# Redesigning a nanobody against the C-terminal domain of DnaA

The target is the C-terminal domain of the chromosomal replication initiator protein DnaA from *Tannerella forsythia*.

Target sequence: MKEWALVNRACRACGVSKEELLSNSRKRDVVVARQMLCYVLRKKGYAWQMCGRVVGRDHATAMHGARVFAEQLSLGETLTVHVWQAFEGANALIASAGDRTCSF

Starting nanobody, numbered sequentially along the chain: QVKLQESGGGLVQPGESLTLSCAVSVRLSSDVLVGWYRQAPGKQREMVASIFTTGTAIYLDSVKGRFTVSRDNTKNTVKLQMNSLKPEDTAIYYCNADVLRSSGVDTYWGQGTQVTVSS

Modelled complex:
Amino acid sequence: MKEWALVNRACRACGVSKEELLSNSRKRDVVVARQMLCYVLRKKGYAWQMCGRVVGRDHATAMHGARVFAEQLSLGETLTVHVWQAFEGANALIASAGDRTCSF
Amino acid sequence: QVKLQESGGGLVQPGESLTLSCAVSVRLSSDVLVGWYRQAPGKQREMVASIFTTGTAIYLDSVKGRFTVSRDNTKNTVKLQMNSLKPEDTAIYYCNADVLRSSGVDTYWGQGTQVTVSS
């Protein structure tokens, strides 16, 4: 399913496992990963209920998470910008091997 | 309802420059994230540049150093200066705005402007 490809990309960008992402973990990296994934799914046109289902939450939590992620992006928050850039670069990685996350 | 209108696309030779412009129908406040995406034939749409309210910009690695994004909040415009254009930059370029709401985020796209860099 194409949602799982986005889940895998978000996990790689944020350095978290799928199990952590779907858990009740409140670790910052895991919370940011869920929030980023809700933001990305919405940006791709998914209904809020589907955004919530993908991250194991209700639609209101998905809406809030996406809003928080977008707000942190607009403010230039360091972790948020970093994971967003890694996520968007991963979409381009099929054509390039020079990304810092790939060179690790 | 937010409307985005791109302009400035065209056909150029390698090494030339273009400036894309996007007119945004809402005030460019801290609640509006803006950026540029592109889609080449047979490829998925990819982020090219985003600019935050702080003035900080991020870029796709392959365009960094060649492209510059800017926002003019007074004129409600977002621009993409594209220097040293390459055939690989050939794509439809889309202006994007994400509007932060009290709950959630609304995403808007322009119709796109074609940029073609001949070989």

None of these binders has been made or tested in a laboratory; the structures and the effects on binding are all computed predictions.

## 1. Thr54→Asn + Leu100→Asp

Both mutations are in the binder's loops. Thr54, in CDR2, makes only light contact with the target's Ser74 and Leu75. Leu100, in CDR3, packs against Arg67, Ala70 and Glu71 on a target helix.

Thr54→Asn + Leu100→Asp and predicted binding to the target: steeply downward. The starting design remains the current lead.

The model finds no dependable placement for this candidate, so its new contacts cannot be read. A likely factor is Asp100, which puts a negative charge where a greasy side chain had packed, close to the target's own acidic Glu71. The share due to Asn54 is unknown.

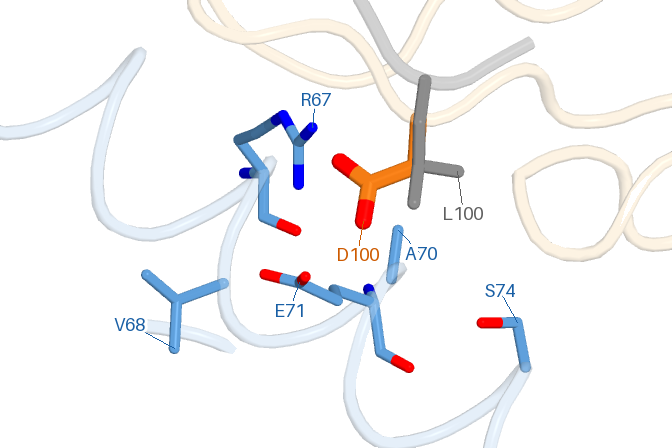
Leu100→Asp laid onto the earlier design's pose, near target residues Arg67, Ala70 and Glu71, with the old side chain gray, the new one orange and the target's residues blue. Each close-up shows one of several predicted models, with close polar atoms joined by dashes; the discussion ignores those that don't recur across predictions.

## 2. Asp98→Met + Gly104→Tyr

Asp98 in CDR3 forms a salt bridge with the target's Lys43 and also hydrogen-bonds to and packs on Tyr39. Gly104, further along the same loop, lightly touches Trp48, Met63 and Arg67.

Against the current lead, Asp98→Met + Gly104→Tyr likely loses on binding, and by a wide margin. The lead stands.

Again no trustworthy pose emerges. Methionine is uncharged and cannot replace the salt bridge to Lys43, which probably matters here, although the large new tyrosine may contribute too.

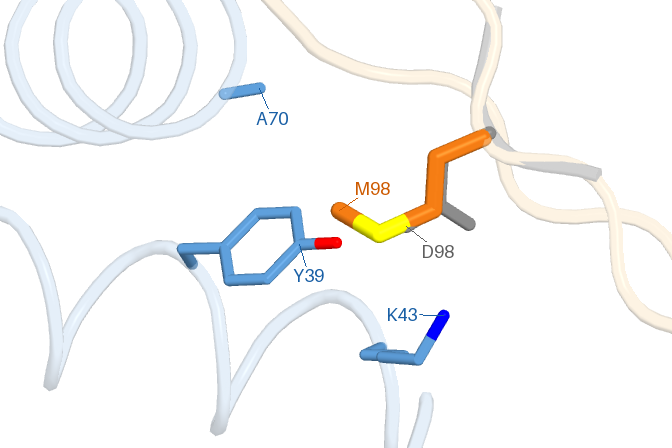
Asp98→Met laid onto the earlier design's pose, near target residues Tyr39, Lys43 and Ala70.

## 3. Leu100→Tyr + Ser103→Gly

This candidate returns to Leu100, which packs on the target's Arg67, Ala70 and Glu71, and adds a mutation at Ser103, a CDR3 residue that only grazes Met63.

In terms of binding the target, Leu100→Tyr + Ser103→Gly presumably makes the binder far inferior to the current lead, which is kept.

The binding mode is not resolved with any confidence. Tyrosine is larger than leucine and carries a polar hydroxyl, so it may suit this helix surface poorly. Gly103 could also play a part, and the pair does not separate them.

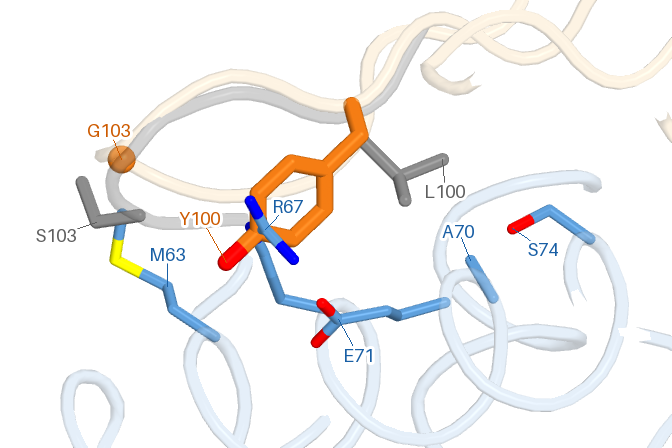
Leu100→Tyr and Ser103→Gly laid onto the earlier design's pose, near target residues Met63, Arg67, Ala70 and Glu71.

## 4. Ile58→Glu + Thr107→Val

Ile58, in CDR2, packs on the target's Gln85. Thr107, near the end of CDR3, packs on Lys43. One mutation brings in a charge; the other swaps a hydroxyl for a methyl group.

In the Ile58→Glu + Thr107→Val variant, the predicted bond with the target is far weaker than in the current lead. Neither mutation is carried forward.

The model cannot place the binder reliably. The plainest suspect is Glu58, a charged side chain in a spot where a hydrophobic one had packed, but Val107 cannot be cleared.

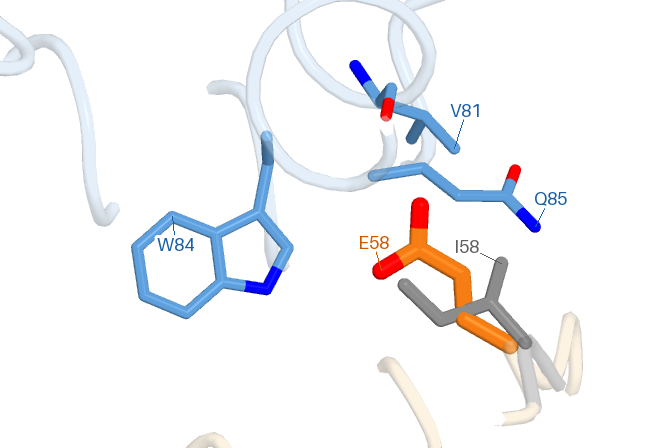
Ile58→Glu laid onto the earlier design's pose, near target residues Val81, Trp84 and Gln85.

## 5. Ile58→Val + Ser103→Asp

Position 58 changes again, this time from one branched hydrophobic residue to a slightly smaller one; Ile58 packs on the target's Gln85. Ser103, which grazes Met63, becomes acidic.

The Ile58→Val + Ser103→Asp variant is likely to bind the target more avidly than the current lead. It becomes the new lead, so both mutations are carried forward.

Val58 still packs on Gln85, and Asp103 still only skims Met63. The listed contacts therefore do not explain the gain, nor do they show which mutation brings it. They do show that valine keeps the hydrophobic contact.

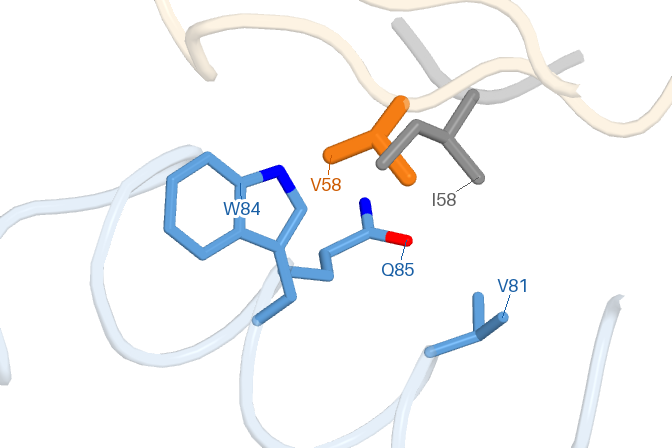
Ile58→Val near target residues Val81, Trp84 and Gln85.

## 6. Leu100→Ala + Gly104→Ile

Leu100 still packs on the target's Arg67, Ala70 and Glu71, and Gly104 still lightly touches Trp48, Met63 and Arg67. Here the first side chain shrinks and the second grows.

Binding was evaluated computationally for Leu100→Ala + Gly104→Ile, which is predicted to hurt binding badly. The lead from the previous candidate stays.

No firm pose is available. Alanine is hydrophobic but small, so it probably gives up much of leucine's packing surface. The added bulk at position 104 is an equally open possibility.

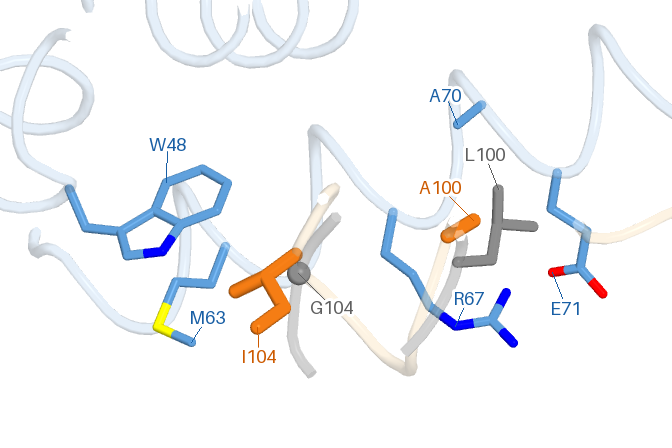
Leu100→Ala and Gly104→Ile laid onto the earlier design's pose, near target residues Trp48, Met63, Arg67, Ala70 and Glu71.

## 7. Tyr59→Leu + Asn96→Glu

Tyr59, at the end of CDR2, lightly touches the target's Gln85 and Gly89. Asn96, at the start of CDR3, hydrogen-bonds to Lys43.

Tyr59→Leu + Asn96→Glu and predicted binding to the target: downward, by a large step. The lead is unchanged.

The predicted complex loses its definition. Charge alone does not account for this, since an acidic Glu96 might be expected to attract Lys43. The contacts leave the cause open.

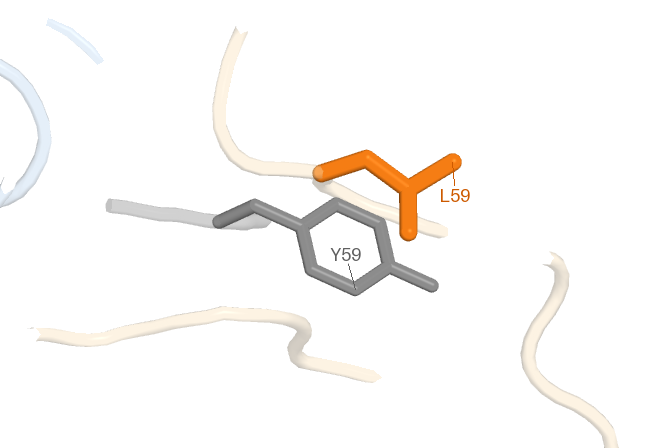
Tyr59→Leu, with no target residue close enough to be drawn.

## 8. Phe52→Asn + Thr53→Arg

Phe52, in CDR2, packs its aromatic ring on the target's Leu73, Ser74 and Val81. Its neighbor Thr53 only brushes Ser74.

Against the current lead, Phe52→Asn + Thr53→Arg likely ties on binding. The lead is retained, with Phe52 and Thr53 in place.

The side chain of Asn52 hydrogen-bonds to the backbone of Leu73 and Ser74 and packs on Ser74, while Arg53 still only brushes Ser74. Elsewhere, the binder's Met47 now packs on Trp84 and Ser50 hydrogen-bonds to it, but Thr54 no longer packs on Leu75. The new polar contacts probably offset the lost hydrophobic packing.

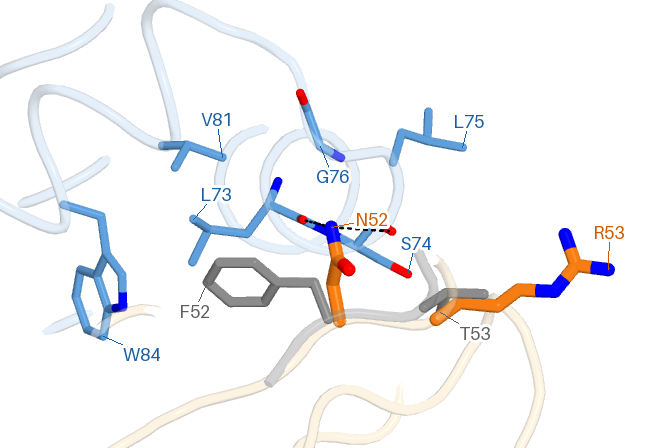
Phe52→Asn and Thr53→Arg near target residues Leu73, Ser74, Val81 and Trp84.

## 9. Thr53→Gly + Thr54→Ser

Both mutations trim the tip of CDR2. Thr53 brushes the target's Ser74, and Thr54 packs on Leu75.

In terms of binding the target, Thr53→Gly + Thr54→Ser presumably makes the binder superior to the current lead. It takes over as lead, carrying both mutations along with Val58 and Asp103.

Gly53 still brushes Ser74, while the backbone of Ser54 now hydrogen-bonds with the backbone of Ser74. The binder's Thr56 also gains packing on Val81, and Val105 on Tyr39. Smaller side chains may let the loop's backbone come closer to the target, though the two mutations cannot be credited separately.

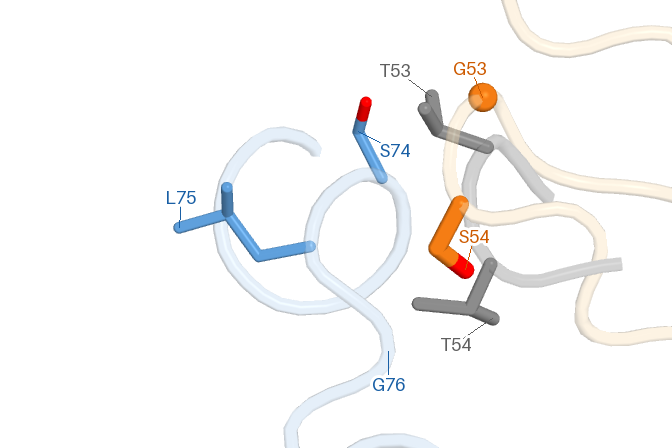
Thr53→Gly and Thr54→Ser near target residues Ser74, Leu75 and Gly76.

## 10. Ser54→Asn + Asp98→Ser

Ser54 now shares a backbone-to-backbone hydrogen bond with the target's Ser74. Asp98 keeps its salt bridge to Lys43 and its contacts with Tyr39.

In the Ser54→Asn + Asp98→Ser variant, the predicted bond with the target is far weaker than in the current lead, which is kept.

The model offers no pose worth interpreting. Serine is polar but uncharged, so the loss of the salt bridge to Lys43 is a reasonable explanation. Asn54 may add to the damage.

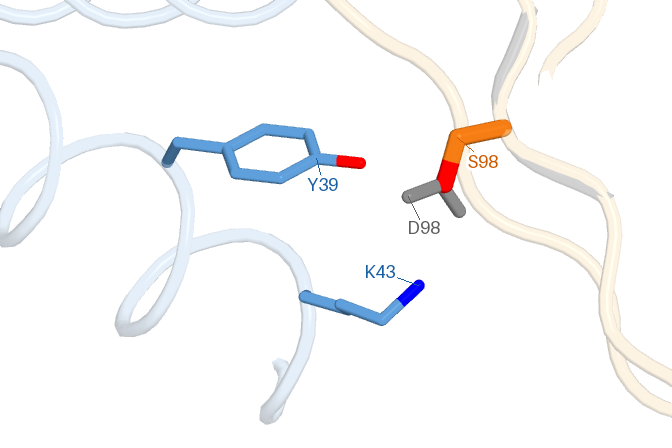
Asp98→Ser laid onto the earlier design's pose, near target residues Tyr39 and Lys43.

## 11. Thr56→Phe + Asp98→Arg

Thr56, in CDR2, packs on the target's Val81. Asp98, paired with Lys43, here has its charge reversed.

The Thr56→Phe + Asp98→Arg variant is likely to bind the target far less avidly than the current lead. Neither mutation is kept.

The placement is too uncertain to yield contacts. Arg98 would set a positive charge against the positive Lys43, which probably repels it. Whether Phe56 is tolerated by itself remains unknown.

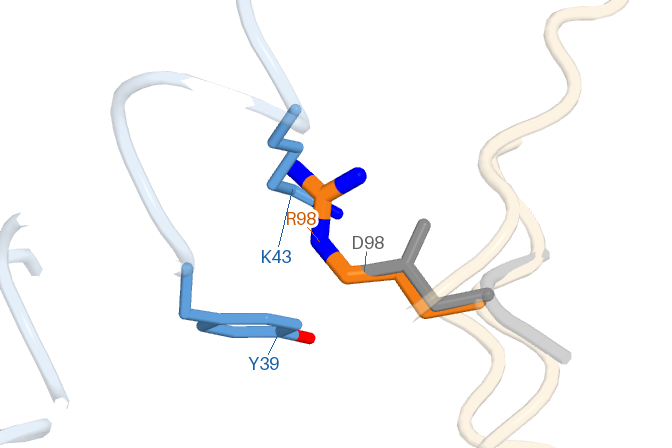
Asp98→Arg laid onto the earlier design's pose, near target residues Tyr39 and Lys43.

## 12. Phe52→Tyr + Asp98→Asn

Phe52 packs on the target's Leu73, Ser74 and Val81; tyrosine keeps the ring and adds a hydroxyl. Asp98→Asn keeps roughly the same size but removes the negative charge facing Lys43.

Binding was evaluated computationally for Phe52→Tyr + Asp98→Asn, which is predicted to hurt binding severely. The lead holds.

Once more the complex has no well-defined prediction. Because asparagine is so close to aspartate in size, the missing charge is a likely cause, with some doubt left by Tyr52.

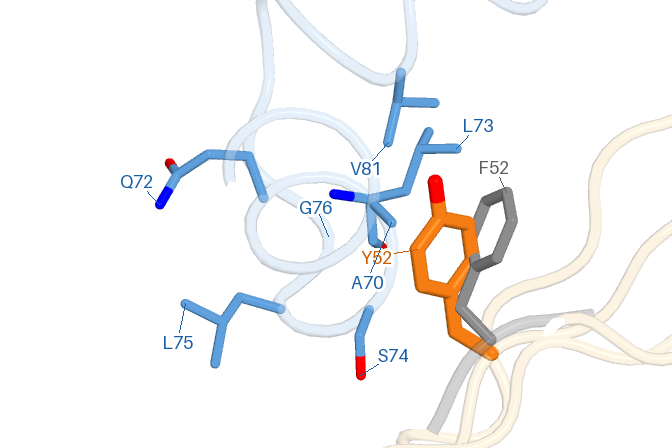
Phe52→Tyr laid onto the earlier design's pose, near target residues Leu73, Ser74 and Val81.

## 13. Ser50→Thr + Asn96→Gly

Ser50, in CDR2, sits lightly against the target's Trp84. Asn96 hydrogen-bonds to Lys43 through its side chain.

Ser50→Thr + Asn96→Gly and predicted binding to the target: sharply downward. The lead does not change.

No reliable arrangement is found. Glycine has no side chain with which to keep the hydrogen bond to Lys43, which may explain much of the loss, but the effect of Thr50 is not isolated.

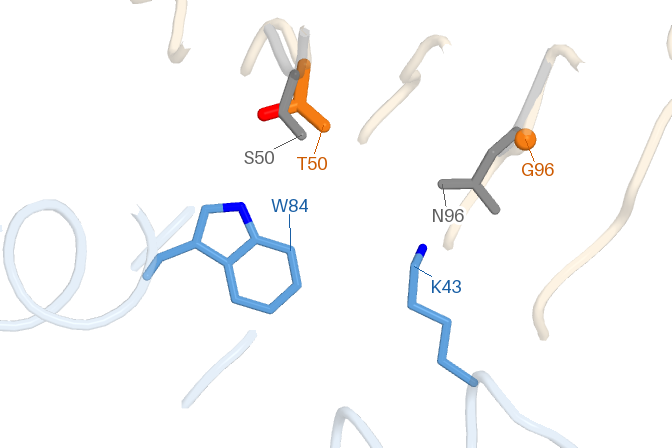
Ser50→Thr and Asn96→Gly laid onto the earlier design's pose, near target residues Lys43 and Trp84.

## 14. Ser50→Phe + Val105→Trp

Ser50 again lies lightly against the target's Trp84. Val105, in CDR3, packs on Tyr39, Ala66 and Arg67. Both positions receive large aromatic side chains.

Against the current lead, Ser50→Phe + Val105→Trp likely loses on binding, by a large margin. Ser50 and Val105 stay.

The pose cannot be trusted in detail. Both replacements are much bulkier than the originals, so crowding at one or both sites is a plausible cause.

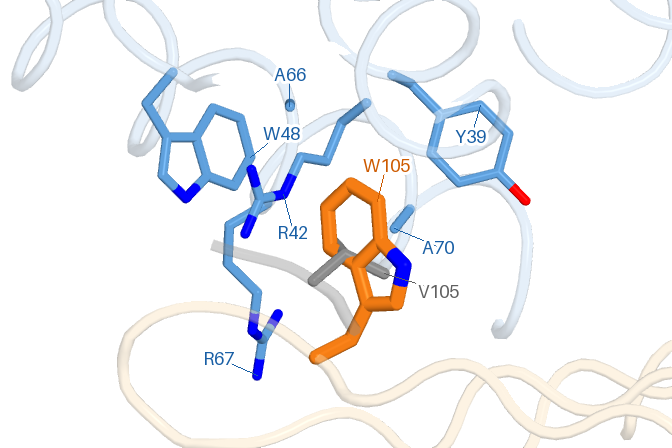
Val105→Trp near target residues Tyr39, Trp48, Ala66 and Arg67.

## 15. Leu33→Lys + Asp98→Tyr

Leu33, in CDR1, packs on the target's Leu73 and Ser74. Asp98 makes its salt bridge to Lys43 and contacts Tyr39.

In terms of binding the target, Leu33→Lys + Asp98→Tyr presumably makes the binder far inferior to the current lead, which remains in place.

The model does not commit to a binding mode. The pair replaces a hydrophobic contact with a charge and a charged contact with a neutral ring, and either change could plausibly be costly.

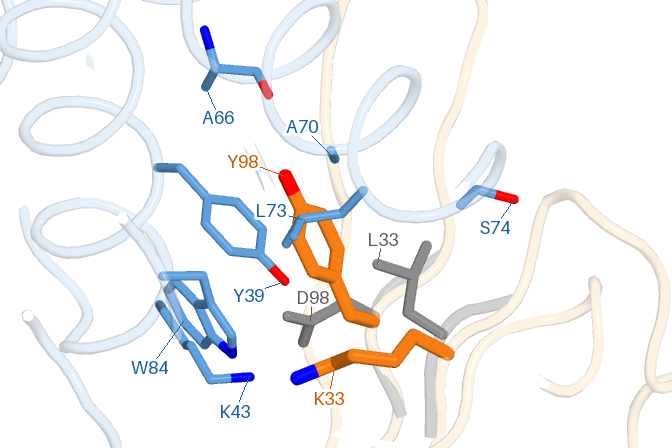
Leu33→Lys and Asp98→Tyr laid onto the earlier design's pose, near target residues Tyr39, Lys43, Leu73 and Ser74.

## 16. Val105→Gln + Thr107→Asp

Val105 packs on the target's Tyr39, Ala66 and Arg67, and Thr107 packs on Lys43. Both become more polar, and position 107 gains a negative charge.

In the Val105→Gln + Thr107→Asp variant, the predicted bond with the target is far weaker than in the current lead. The mutations are dropped.

No secure pose results. Asp107 might have been expected to attract Lys43, so the loss of hydrophobic character at position 105 is the simpler guess, though an untested one.

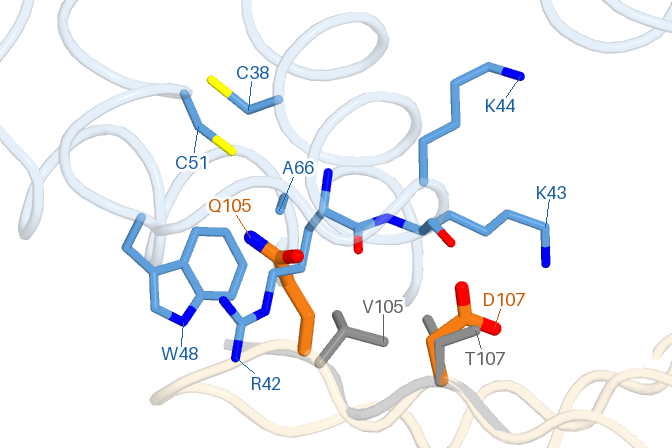
Val105→Gln and Thr107→Asp laid onto the earlier design's pose, near target residues Lys43, Trp48 and Ala66.

## 17. Val105→Met + Thr107→Gln

The same two positions change, with Val105 packing on the target's Tyr39, Ala66 and Arg67 and Thr107 on Lys43. Methionine stays hydrophobic, and glutamine is polar but uncharged.

The Val105→Met + Thr107→Gln variant is likely to bind the target less avidly than the current lead, a plain loss. The lead stays.

Here the contacts can be read. Met105 keeps Tyr39 but gives up Ala66 and Arg67. Gln107 still packs on Lys43, and its side chain adds a hydrogen bond to that residue's backbone. The extra bond apparently does not make up for the packing lost at position 105.

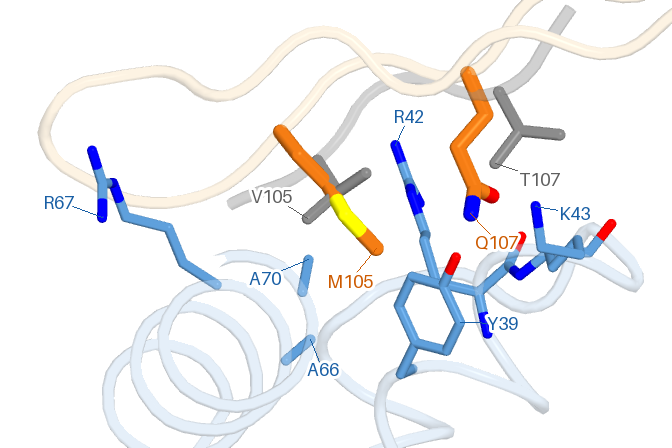
Val105→Met and Thr107→Gln near target residues Tyr39, Lys43, Ala66 and Arg67.

## 18. Val34→Leu + Leu100→Ile

Val34, in CDR1, has no steady contact with the target. Leu100 packs on Arg67, Ala70 and Glu71, and isoleucine is the same size with a different branching.

Binding was evaluated computationally for Val34→Leu + Leu100→Ile, which is predicted to help binding. This candidate becomes the lead.

Ile100 packs on the same three residues, and Leu34 still has no steady contact. Elsewhere, the binder's Ser50 gains a hydrogen bond to Trp84 and the backbone of Ser102 one to Arg67, while Leu33 loses packing on Ser74 and Val105 on Arg67. The new hydrogen bonds may outweigh the lost packing, but which mutation brings them is unclear.

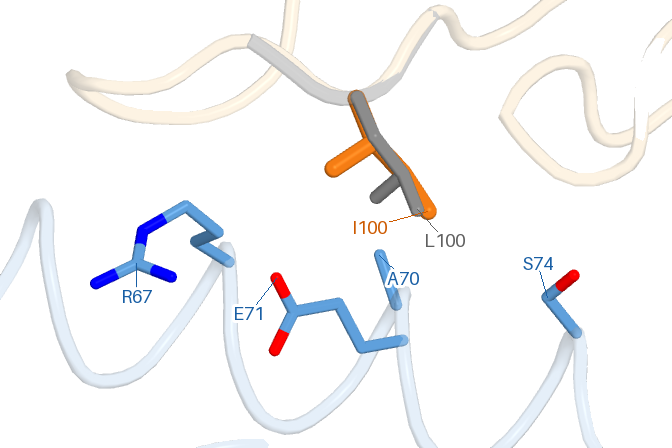
Leu100→Ile near target residues Arg67, Ala70, Glu71 and Ser74.

## The final design

The last lead is the best overall and is predicted to bind far better than the starting nanobody. It carries Val34→Leu, Thr53→Gly, Thr54→Ser, Ile58→Val, Leu100→Ile and Ser103→Asp.

Final sequence: QVKLQESGGGLVQPGESLTLSCAVSVRLSSDVLLGWYRQAPGKQREMVASIFGSGTAVYLDSVKGRFTVSRDNTKNTVKLQMNSLKPEDTAIYYCNADVIRSDGVDTYWGQGTQVTVSS

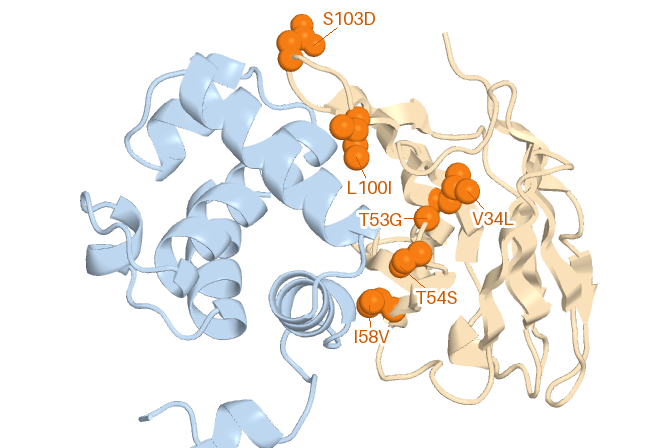
The whole final complex, with the target pale blue, the binder pale orange and the side chains that differ from the start shown as orange spheres.

## What this target wants from a binder

The predictions favor an acidic residue at position 98, facing the target's Lys43 and Tyr39. Met, Ser, Arg, Asn and Tyr there all coincide with large losses, though always beside a second mutation. Asn96, which also hydrogen-bonds to Lys43, looks worth keeping, since Glu and Gly both appear in failing pairs.

Position 100 calls for a mid-sized, branched hydrophobic side chain against Arg67, Ala70 and Glu71. Leu and Ile serve, whereas Asp, Tyr and Ala accompany large losses. Val105 seems best left alone, as Met, Gln and Trp all come with weaker predicted binding. Position 58 accepts Ile or Val, while Glu appears in a losing pair.

In CDR2, small residues at 53 and 54 go with a gain and a backbone hydrogen bond to Ser74, while Asn54 appears only in failures. Phe52 offers hydrophobic packing, though Asn can apparently substitute when paired with Arg53.

What the predictions advise against is losing the negative charge near Lys43, placing charge in the hydrophobic contacts, and adding bulk at Gly104 or Ser50. Because every candidate changes two residues, these remain tendencies, not isolated effects.